Client: The target is the RRM domain of eukaryotic translation initiation factor 3 subunit B from Aspergillus niger, and the binder is a nanobody. Each chain is numbered sequentially from its first residue.
Target sequence: TFVVIDGLPVVPEESRQKLIKFLLRKLNTVGHTSEDAVFMPLNDKNMSEGFAFVEYETPEQAIAAVKQLHGVPLDKKHTLAVNKLMD
Starting nanobody, the first template: QVQLVESGGGLVQAGGSLRLSCAASGFTIDSPLVAWYRQAPGKEREWVAAILTANGITKYADSVKGRFTISRDNAKNTVYLQMNSLKPEDTAVYYCYVRRGRQYWGQGTQVTVSA

Structure prediction before any mutation:
């Protein structure tokens, strides 16, 4: 089960891994996931796009992630927007 | 056993439209992440669009936003990429990508946009 996380900083490739690790500290408070479960693609300018998809093992973990992490600050400039719902 | 077959590529003039299809077999596309990537000659493969097939959430690279639309038809086990207002810089081999625990790639379909 995937959730979408918006509100992430736009980072170059060399910073992407650091951002994923930082994000995982927040994500692991509601369920166990790993770097392999994070889809954060790079665009044609080799920059992230300010979002990630994260795969949780169960729907319950995904629901908990939406409920507990939406609106939680990532840093001073960025606040997580976690969504399982349709557009 | 798992196969992804892209279709719908071809030659089109700038400003034109094409619709790519990614038909899946060996598994159902009702829960995975599906994405389109493209690779132009001499360049690295780049992400174009993604859809969460369970709920229809979509994301697009800035270079295609407003021109391309990713969609799904779970009954047909197929994901589409509608490409409008095509430009010569959209010329590339387009690959279907599926993530469902493991990663799967199609073999690609050529899109050529002439001036």
């Amino acid at each position: 089960t995937f959730v979408v996380i918006d509100g992430l900083p736009v980072v170059p490739e060399e910073s992407r891994q650091k951002l994923i690790k930082f994000l995982l500290r927040k994500l692991n408070t509601v369920g166990h996931t790993s770097e392999d479960a994070v889809f954060m693609p790079l665009n044609d300018k080799n920059m992230s796009e300010g979002f990630a998809f994260v795969e949780y093992e169960t729907p319950e973990q995904a629901i908990a992630a939406v409920k507990q992490l939406h609106g939680v600050p990532l840093d001073k400039k960025h606040t997580l927007a976690v969504n399982k719902l349709m557009d | 056993q798992v196969q992804l077959v892209e279709s719908g590529g071809g030659l089109v003039q700038a400003g034109g439209s094409l619709r790519l299809s990614c038909a899946a077999s060996g598994f159902t596309i009702d829960s995975p992440l599906v994405a389109w990537y493209r690779q132009a000659p001499g360049k690295e493969r780049e992400w174009v669009a993604a859809i969460l097939t369970a709920n229809g959430i979509t994301k697009y690279a800035d270079s295609v936003k407003g021109r391309f639309t990713i969609s799904r038809d779970n009954a047909k086990n197929t994901v589409y990429l509608q490409m409008n207002s095509l430009k010569p810089e959209d010329t590339a081999v387009y690959y279907c990508y599926v993530r469902r625990g493991r990663q799967y790639w199609g073999q690609g379909t050529q899109v050529t946009v002439s001036a």
Every structure and every verdict on binding here is computed from predicted complexes, not measured. The first candidate carries one mutation, Arg99 to Ile in CDR3. Is binding gained or reduced?

Consultant: Neither; predicted binding is about unchanged, so the template stays as it is. In the template, Arg99 packs on the target's Phe2, and its side chain hydrogen-bonds to the backbone of target Asp36. Ile99 gives up that hydrogen bond but packs on both Phe2 and Phe39 of the target. The extra greasy contact probably offsets the lost polar one.

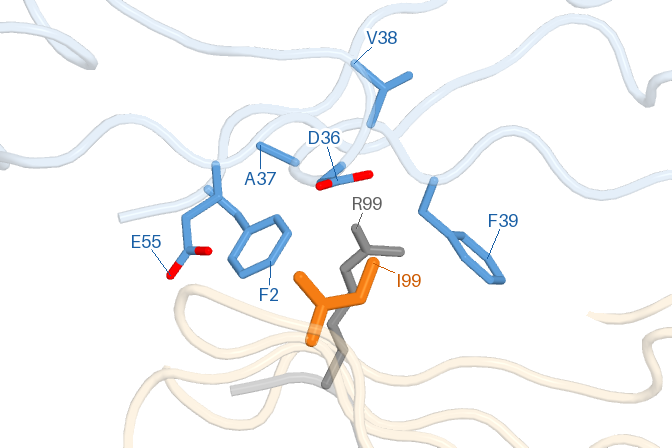
Arg99 to Ile, with the old side chain in gray, the new one in orange and target residues including Phe2, Asp36 and Phe39 in blue. Here and below, any dashes link polar atoms that lie close in one sampled model; the text goes by what most predictions agree on, which may be fewer bonds.

Client: The next candidate combines Ala35 to Phe in CDR1, Ala50 to Thr and Leu52 to Met in CDR2, and Arg99 to Ile again. My supervisor wants to know: is it a better binder than the template?

Consultant: No, it's predicted to be a poorer binder, and the template is kept. Ala35 and Ala50 are small residues lying lightly against target Phe39, while Leu52 packs on target Phe2 and Phe53. The prediction finds no dependable docking for the variant, so there are no new contacts to read. Arg99 to Ile is about neutral alone, which points towards the other three mutations or their combination. Phe35 may simply be too large beside Phe39, but nothing here isolates it.

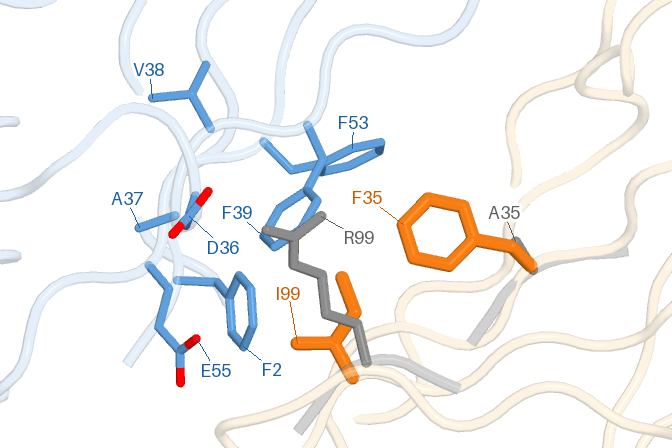
Arg99 to Ile and Ala35 to Phe, shown with target residues including Phe2, Phe39 and Phe53.

Client: Now four mutations on the same template: Leu33 to Ile in CDR1, Leu52 to Tyr and Ile57 to Tyr in CDR2, and Arg99 to Phe in CDR3. Would they disrupt binding to the target?

Consultant: No, they are predicted to enhance it, and this candidate becomes the template. Ile33 keeps Leu33's packing on target Phe2, Phe39 and Phe53. Tyr52 still packs on Phe2 but exchanges Phe53 for Leu85. Tyr57 holds Leu85 and adds Val4 and Phe53, where Ile57 packs on Leu85 alone. Phe99 loses Arg99's hydrogen bond to Asp36, yet packs along Phe2, Asp36, Ala37, Val38 and Phe39. Elsewhere, the side chain of the binder's Asn55 now hydrogen-bonds to the backbone of target Met86. The gain likely reflects larger aromatic side chains covering more of a greasy surface, though the four mutations share the credit.

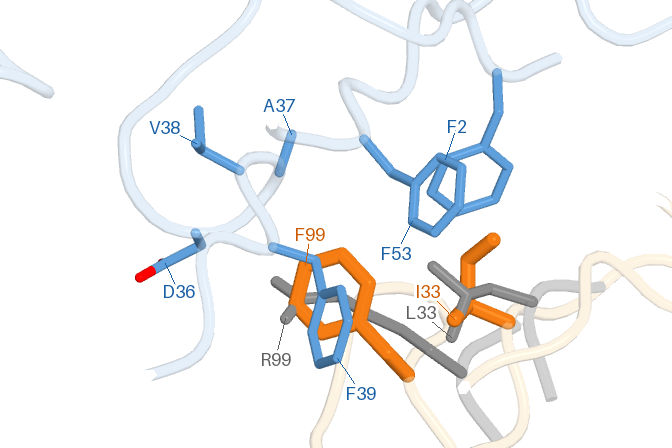
Arg99 to Phe and Leu33 to Ile, shown with target residues including Phe2, Ala37, Phe39 and Phe53.

Client: From that new template, Arg100 to Lys in CDR3. Better binder, worse binder or equivalent?

Consultant: Equivalent, by prediction, so the template doesn't change. Arg100 sits at the margin of the interface, only just touching target Glu55, and Lys100 does the same. Both side chains are positively charged, which probably explains why the exchange matters so little here.

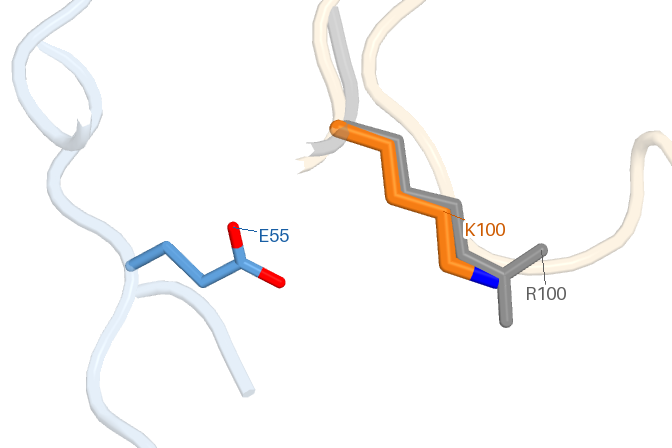
Arg100 to Lys, shown with target Glu55.

Client: Next come Ile33 to Val, Tyr57 to Asp, Phe99 to Trp and Gly101 to Asn, all in one candidate. Is binding gained or reduced?

Consultant: Reduced, and by a large margin in the prediction; the template stands. Ile33, Tyr57 and Phe99 all pack on the target's greasy residues, and Gly101 lies lightly against Asp36 and Glu55. With all four replaced, no binding arrangement can be trusted. Asp57 is a plausible culprit, since it puts a negative charge where Tyr57 packs on Val4, Phe53 and Leu85. The other three mutations could contribute just as well.

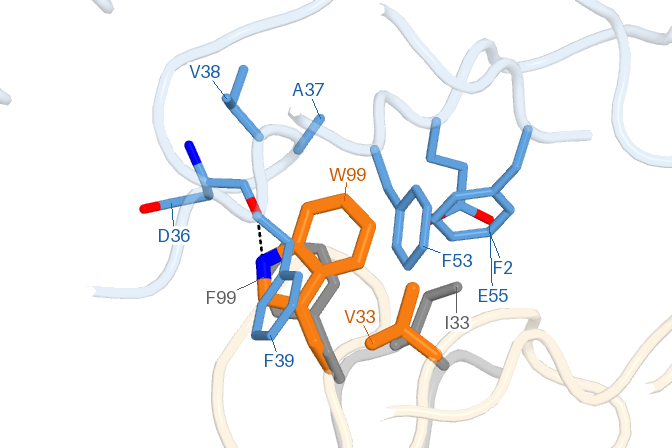
Phe99 to Trp and Ile33 to Val, shown with target residues including Phe2, Val38, Phe39 and Phe53.

Client: My supervisor also asks about Thr28 to Ser in CDR1. Is that a better binder than the template?

Consultant: No, the two are predicted to be on par, and the template is retained. Neither Thr28 nor Ser28 makes a lasting contact with the target. Both are small and polar, so a change this mild, away from the interface, would be expected to do little.

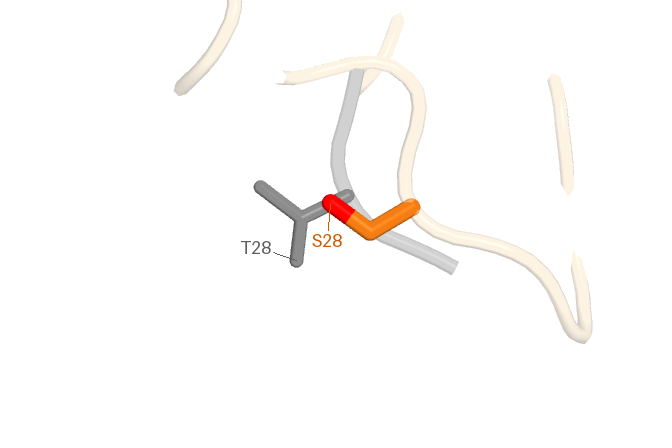
Thr28 to Ser, with no target residue close enough to be drawn.

Client: Ile33 to Phe, then, as a single mutation in CDR1. Would it disrupt binding?

Consultant: Yes, binding is predicted to be badly disrupted, so the template is unchanged. Ile33 packs on target Phe2, Phe39 and Phe53, and with Phe33 the prediction no longer gives a reliable complex. Phe is just as greasy as Ile but larger, so the likely problem is room, not polarity. As this is the only mutation, the loss belongs to position 33.

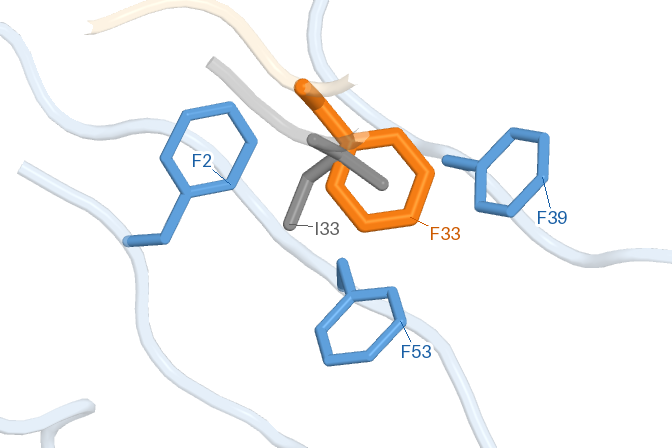
Ile33 to Phe, shown with target Phe2, Phe39 and Phe53.

Client: Evaluate this group: Ala35 to Asp in CDR1, with Ala50 to Lys, Tyr52 to Trp and Asn55 to Ser in CDR2. Better, worse or equivalent?

Consultant: A far worse binder, according to the prediction, and the template is kept. Ala35 and Ala50 both lie against target Phe39. Tyr52 packs on Phe2 and Leu85, while Asn55 packs on Met86 and Asp87 and hydrogen-bonds through its side chain to Met86's backbone. None of these contacts can be followed into the variant, which has no clear docked position. Placing charged Asp35 and Lys50 near greasy Phe39 is probably costly, but the four effects can't be separated.

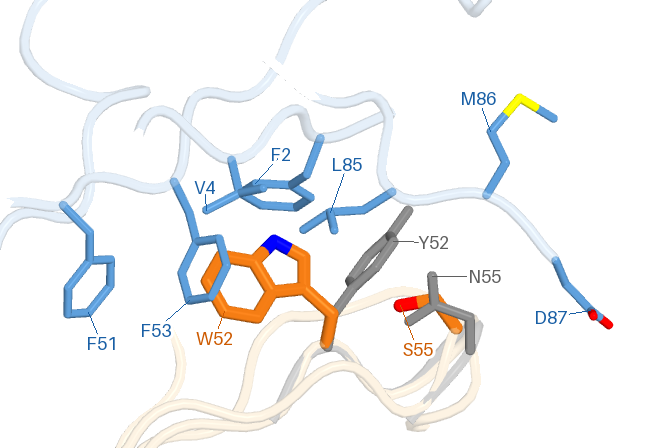
Tyr52 to Trp and Asn55 to Ser, with the variant laid onto the earlier design's pose beside target residues including Phe2, Leu85, Met86 and Asp87.

Client: Another group of four: Ser31 to Asn and Ala35 to His in CDR1, Lys59 to Phe in CDR2, and Phe99 to Leu in CDR3. Is binding gained or reduced?

Consultant: Reduced, again heavily by prediction, and the template holds. Lys59 forms a salt bridge with target Asp6 and packs on Phe51 and Phe53. Phe99 packs across Phe2 and the stretch from Asp36 to Phe39. Ser31 and Ala35 make only light contact, with Phe2 and Phe39 respectively. The variant's placement on the target is too uncertain to interpret. Uncharged Phe59 can't keep the salt bridge, which may be a large part of the loss, though this group doesn't prove it.

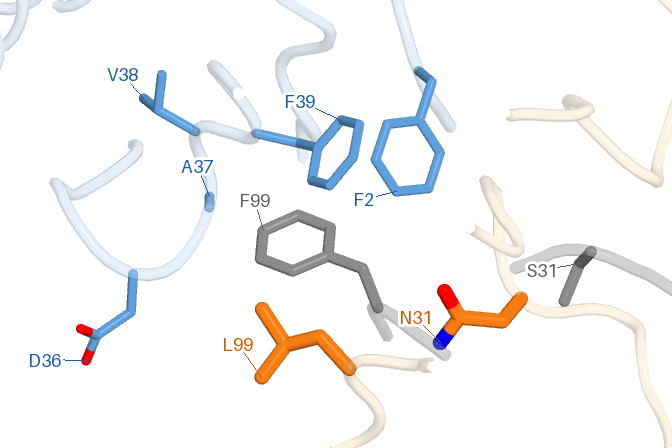
Phe99 to Leu and Ser31 to Asn, with the variant laid onto the earlier design's pose beside target residues including Phe2, Asp36 and Phe39.

Client: My supervisor's next query is a candidate with Ser31 to Gly, Ile33 to Gln, Tyr57 to Arg and Phe99 to Leu. Is it the better binder?

Consultant: No, it's predicted to be a much poorer one, and the template remains. Three of these positions, 33, 57 and 99, supply greasy packing on the target, while Ser31 merely brushes Phe2. No credible complex emerges once all four change. Gln33 and Arg57 bring polarity and charge to spots lined by target residues such as Phe2, Phe53 and Leu85, a likely mismatch. How the damage divides among the mutations is unknown.

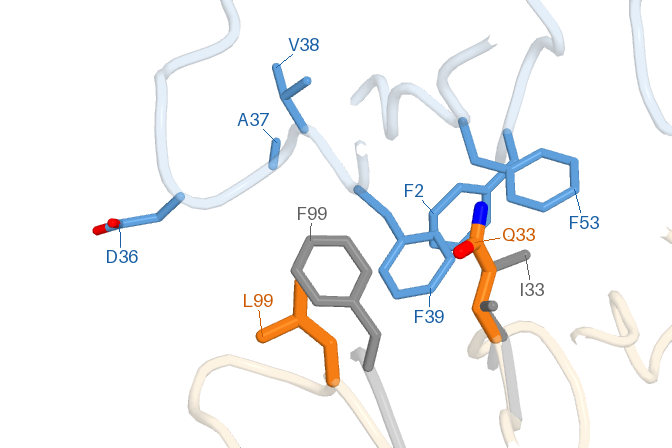
Phe99 to Leu and Ile33 to Gln, with the variant laid onto the earlier design's pose beside target residues including Phe2, Phe39 and Phe53.

Client: What about Ala50 to Gly and Ala54 to Lys in CDR2, together with Tyr97 to Trp and Gly101 to Leu in CDR3? Would they disrupt binding?

Consultant: Yes, severely, in the prediction, so the template is not replaced. Ala50 and Tyr97 both pack on target Phe39, Ala54 lies near Asp87, and Gly101 sits close to Asp36 and Glu55. Lys54 looks attractive on paper, because its positive charge could suit Asp87. Even so, the candidate as a whole has no convincing docked structure. Added bulk at 97 and 101 is one possible reason, but the group doesn't show which mutation does the harm.

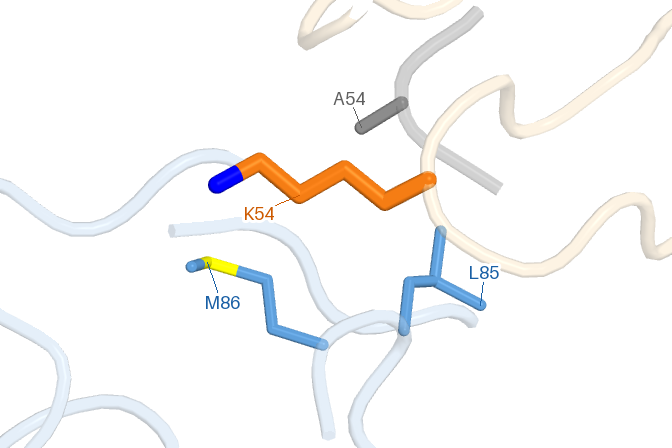
Ala54 to Lys, shown with target Leu85 and Met86.

Client: Evaluate Ile33 to Trp combined with Phe99 to Met: better, worse or equivalent?

Consultant: Far worse, as predicted, and the template stays in place. Ile33 and Phe99 meet on the same target residues, Phe2 and Phe39, so this candidate alters two neighbouring parts of the greasy contact at once. The prediction can't place the variant with confidence. Trp33 is larger still than Phe33, which is damaging by itself, so size at 33 is a reasonable suspect. Met99 can't be judged separately.

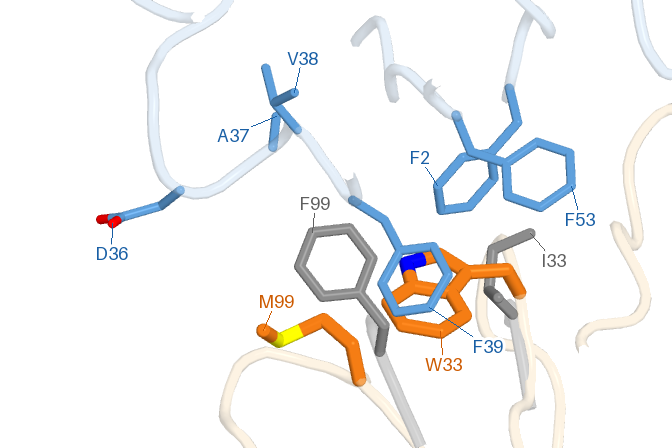
Phe99 to Met and Ile33 to Trp, with the variant laid onto the earlier design's pose beside target residues including Phe2, Ala37, Phe39 and Phe53.

Client: A single mutation in CDR1 now, Asp30 to Ser. Is binding gained or reduced?

Consultant: Gained, by prediction, and the Ser30 version becomes the template. The contacts don't say why. Neither Asp30 nor Ser30 holds on to any target residue. The mutation removes a negative charge, but linking that to the improvement would be a guess.

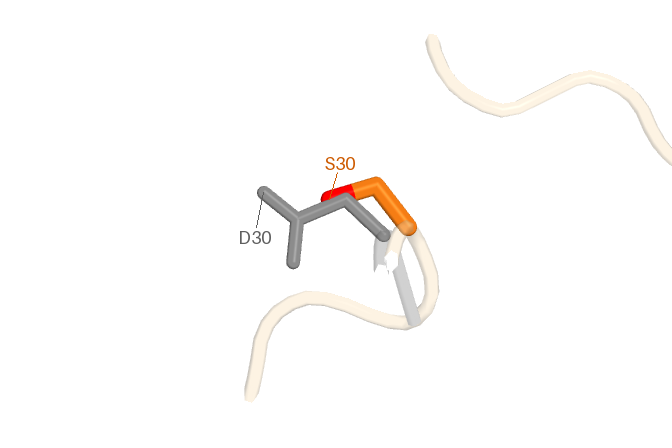
Asp30 to Ser, with no target residue close enough to be drawn.

Client: On the Ser30 template, my supervisor raises Ile33 to Leu, Tyr52 to Leu, Tyr57 to Val and Phe99 to Leu. Is this the better binder?

Consultant: No, it's predicted to be a poorer binder, so the Ser30 template is kept. This time the contacts can be read. Leu33 packs on the same three phenylalanines as Ile33. Leu52 packs on target Phe2, Phe53 and Leu85 but loses Tyr52's hydrogen bond to Asp87. Val57 has no steady contact, where Tyr57 packs on Val4, Phe53 and Leu85. Leu99 keeps only Phe2 and Ala37 from Phe99's wider set. Ala35 and Trp47 of the binder gain packing on Phe39, without making up the difference. Smaller side chains in place of three aromatics probably leave the surface less well covered.

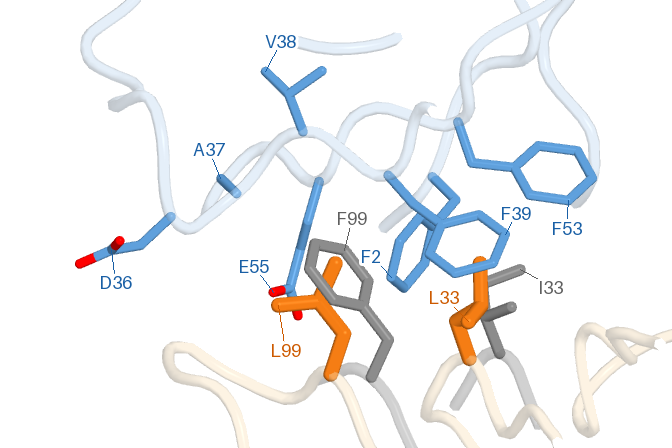
Phe99 to Leu and Ile33 to Leu, shown with target residues including Phe2, Ala37, Phe39 and Phe53.

Client: Pro32 to Ala in CDR1 and Thr53 to Val in CDR2, as a pair. Would they disrupt binding?

Consultant: No, they are predicted to improve it, and the pair joins the template. The contacts offer little explanation. Pro32 has no steady contact with the target, and Ala32 only grazes Phe2. Position 53 makes no steady contact either as Thr or as Val. The two mutations come together, so neither can claim the gain.

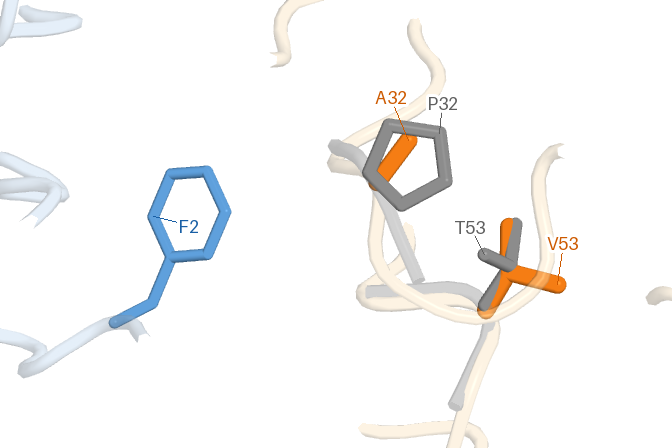
Pro32 to Ala and Thr53 to Val, shown with target Phe2.

Client: With Ala32 and Val53 in the template, evaluate Lys59 to Leu in CDR2: better, worse or equivalent?

Consultant: Far worse, in the prediction, and the template is unchanged. Leu59 still packs on target Phe51 and Phe53, just as Lys59 does. What disappears is the salt bridge to Asp6, because Leu carries no charge. Tyr57 also loses its packing on Val4. The lost charge pairing is the likeliest reason, and here a single mutation is responsible.

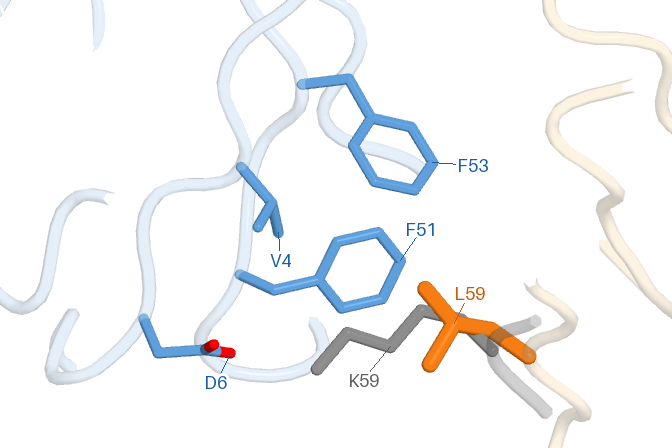
Lys59 to Leu, shown with target Val4, Asp6, Phe51 and Phe53.

Client: Tyr52 to Leu, this time by itself. Is binding gained or reduced?

Consultant: Reduced, with a large predicted loss, so Tyr52 stays in the template. Leu52 continues to pack on target Phe2 and Leu85, but the hydrogen bond to Asp87 is gone. Ala50 picks up packing on Phe39, which doesn't compensate. Leu has no polar group in its side chain to replace that hydrogen bond, probably the main cost.

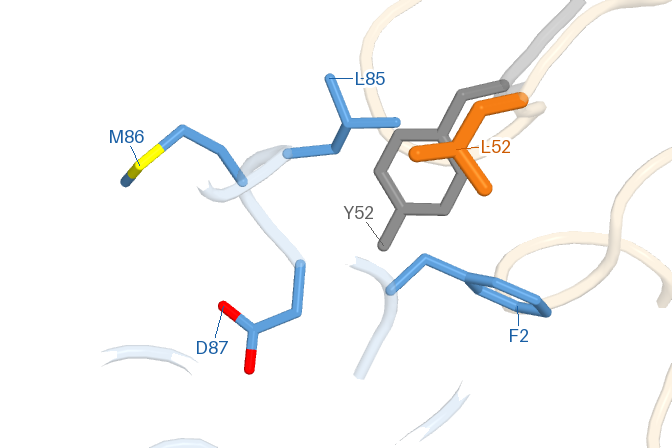
Tyr52 to Leu, shown with target Phe2, Leu85, Met86 and Asp87.

Client: My supervisor asks whether Tyr52 to Leu does better when paired with Tyr97 to Phe in CDR3. Is that a better binder than the template?

Consultant: No, it's a much poorer binder by prediction, and the template stands. Position 52 again loses its hydrogen bond to target Asp87. Phe97 packs on Phe39 as Tyr97 does. Two other binder contacts weaken: Asn55 no longer packs on Met86, nor Lys59 on Phe53. Leu52 alone is enough to explain a large loss, so the pair reveals little about Phe97.

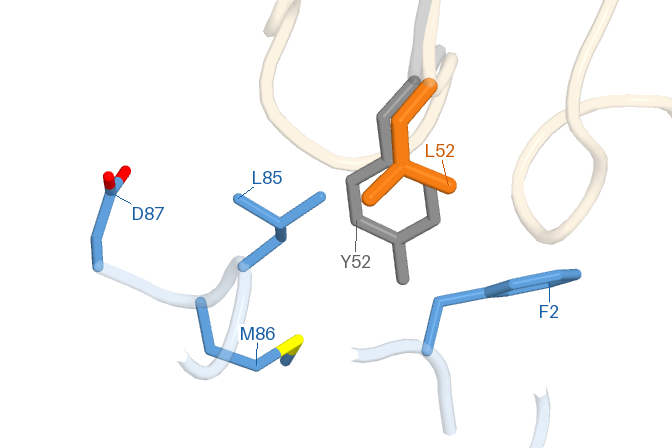
Tyr52 to Leu, from the candidate that also carries Tyr97 to Phe, shown with target Phe2, Leu85, Met86 and Asp87.

Client: And Ser31 to Thr, Ile33 to Leu, Tyr57 to Val and Phe99 to Leu, with Tyr52 left alone. Would that disrupt binding?

Consultant: Yes, strongly, according to the prediction, and the template is kept. Thr31 touches target Phe2 as lightly as Ser31, and Leu33 retains Ile33's packing. The visible losses are at 57, where Val has no steady contact, and at 99, where Leu reaches only Phe2 and Ala37. Ala35, Trp47 and Ala50 gain packing on Phe39, yet the result is still poor. The shrunken side chains at 57 and 99 are the likely cause, jointly.

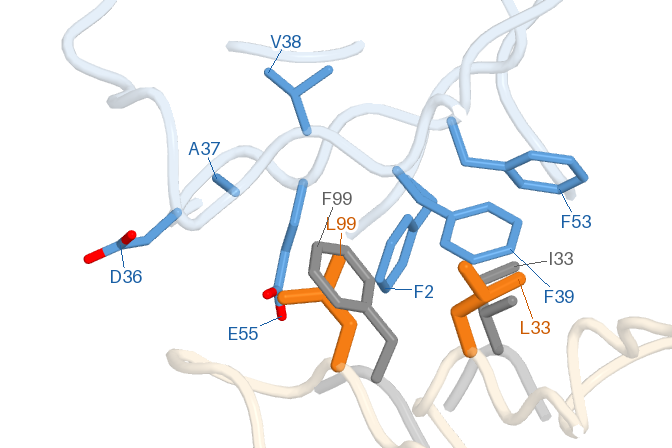
Phe99 to Leu and Ile33 to Leu, from the candidate that also carries Ser31 to Thr and Tyr57 to Val, shown with target residues including Phe2, Ala37, Phe39 and Phe53.

Client: Which design is the overall best, and how does it differ from the start?

Consultant: It's the template with Ser30, Ala32, Ile33, Tyr52, Val53, Tyr57 and Phe99, predicted to bind far better than the starting nanobody.
Final sequence: QVQLVESGGGLVQAGGSLRLSCAASGFTISSAIVAWYRQAPGKEREWVAAIYVANGYTKYADSVKGRFTISRDNAKNTVYLQMNSLKPEDTAVYYCYVFRGRQYWGQGTQVTVSA

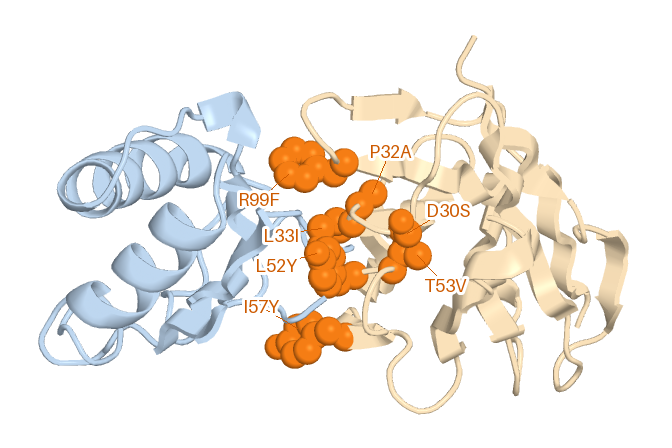
The whole final complex, with the target in pale blue, the binder in pale orange and the side chains that differ from the start as orange spheres.

Client: What does this target want from a binder?

Consultant: The predictions favor a greasy, partly aromatic binder surface with a few well-placed polar contacts. At 33, they favor a mid-sized greasy residue: Ile and Leu make the same contacts, while Phe alone is badly damaging. At 52, Tyr combines packing with a hydrogen bond to target Asp87, and Leu alone is costly. At 59, Lys is favored for its salt bridge to Asp6, since packing without charge falls well short.

Tyr57 and Phe99 offer broad packing, on Val4, Phe53 and Leu85 and on Phe2 through Phe39 respectively. Their replacements in this template fail only in groups, so their individual worth is less certain. Tyr97 on Phe39, Trp47 on Pro41, Glu49 and Phe51, and Asn55 on Met86 complete the interface; keeping them is sensible but not separately proven.

What to avoid is oversized residues at 33 and the loss of polar partners at 52 and 59. Charge at 35, 50 or 57, and bulk at 35 or 101, appear only in losing groups, so they merit caution, not a firm ban. Mild swaps at 28 and 100 look harmless. The gains from Ser30 and from Ala32 with Val53 are worth keeping, but their contacts don't yet yield a rule.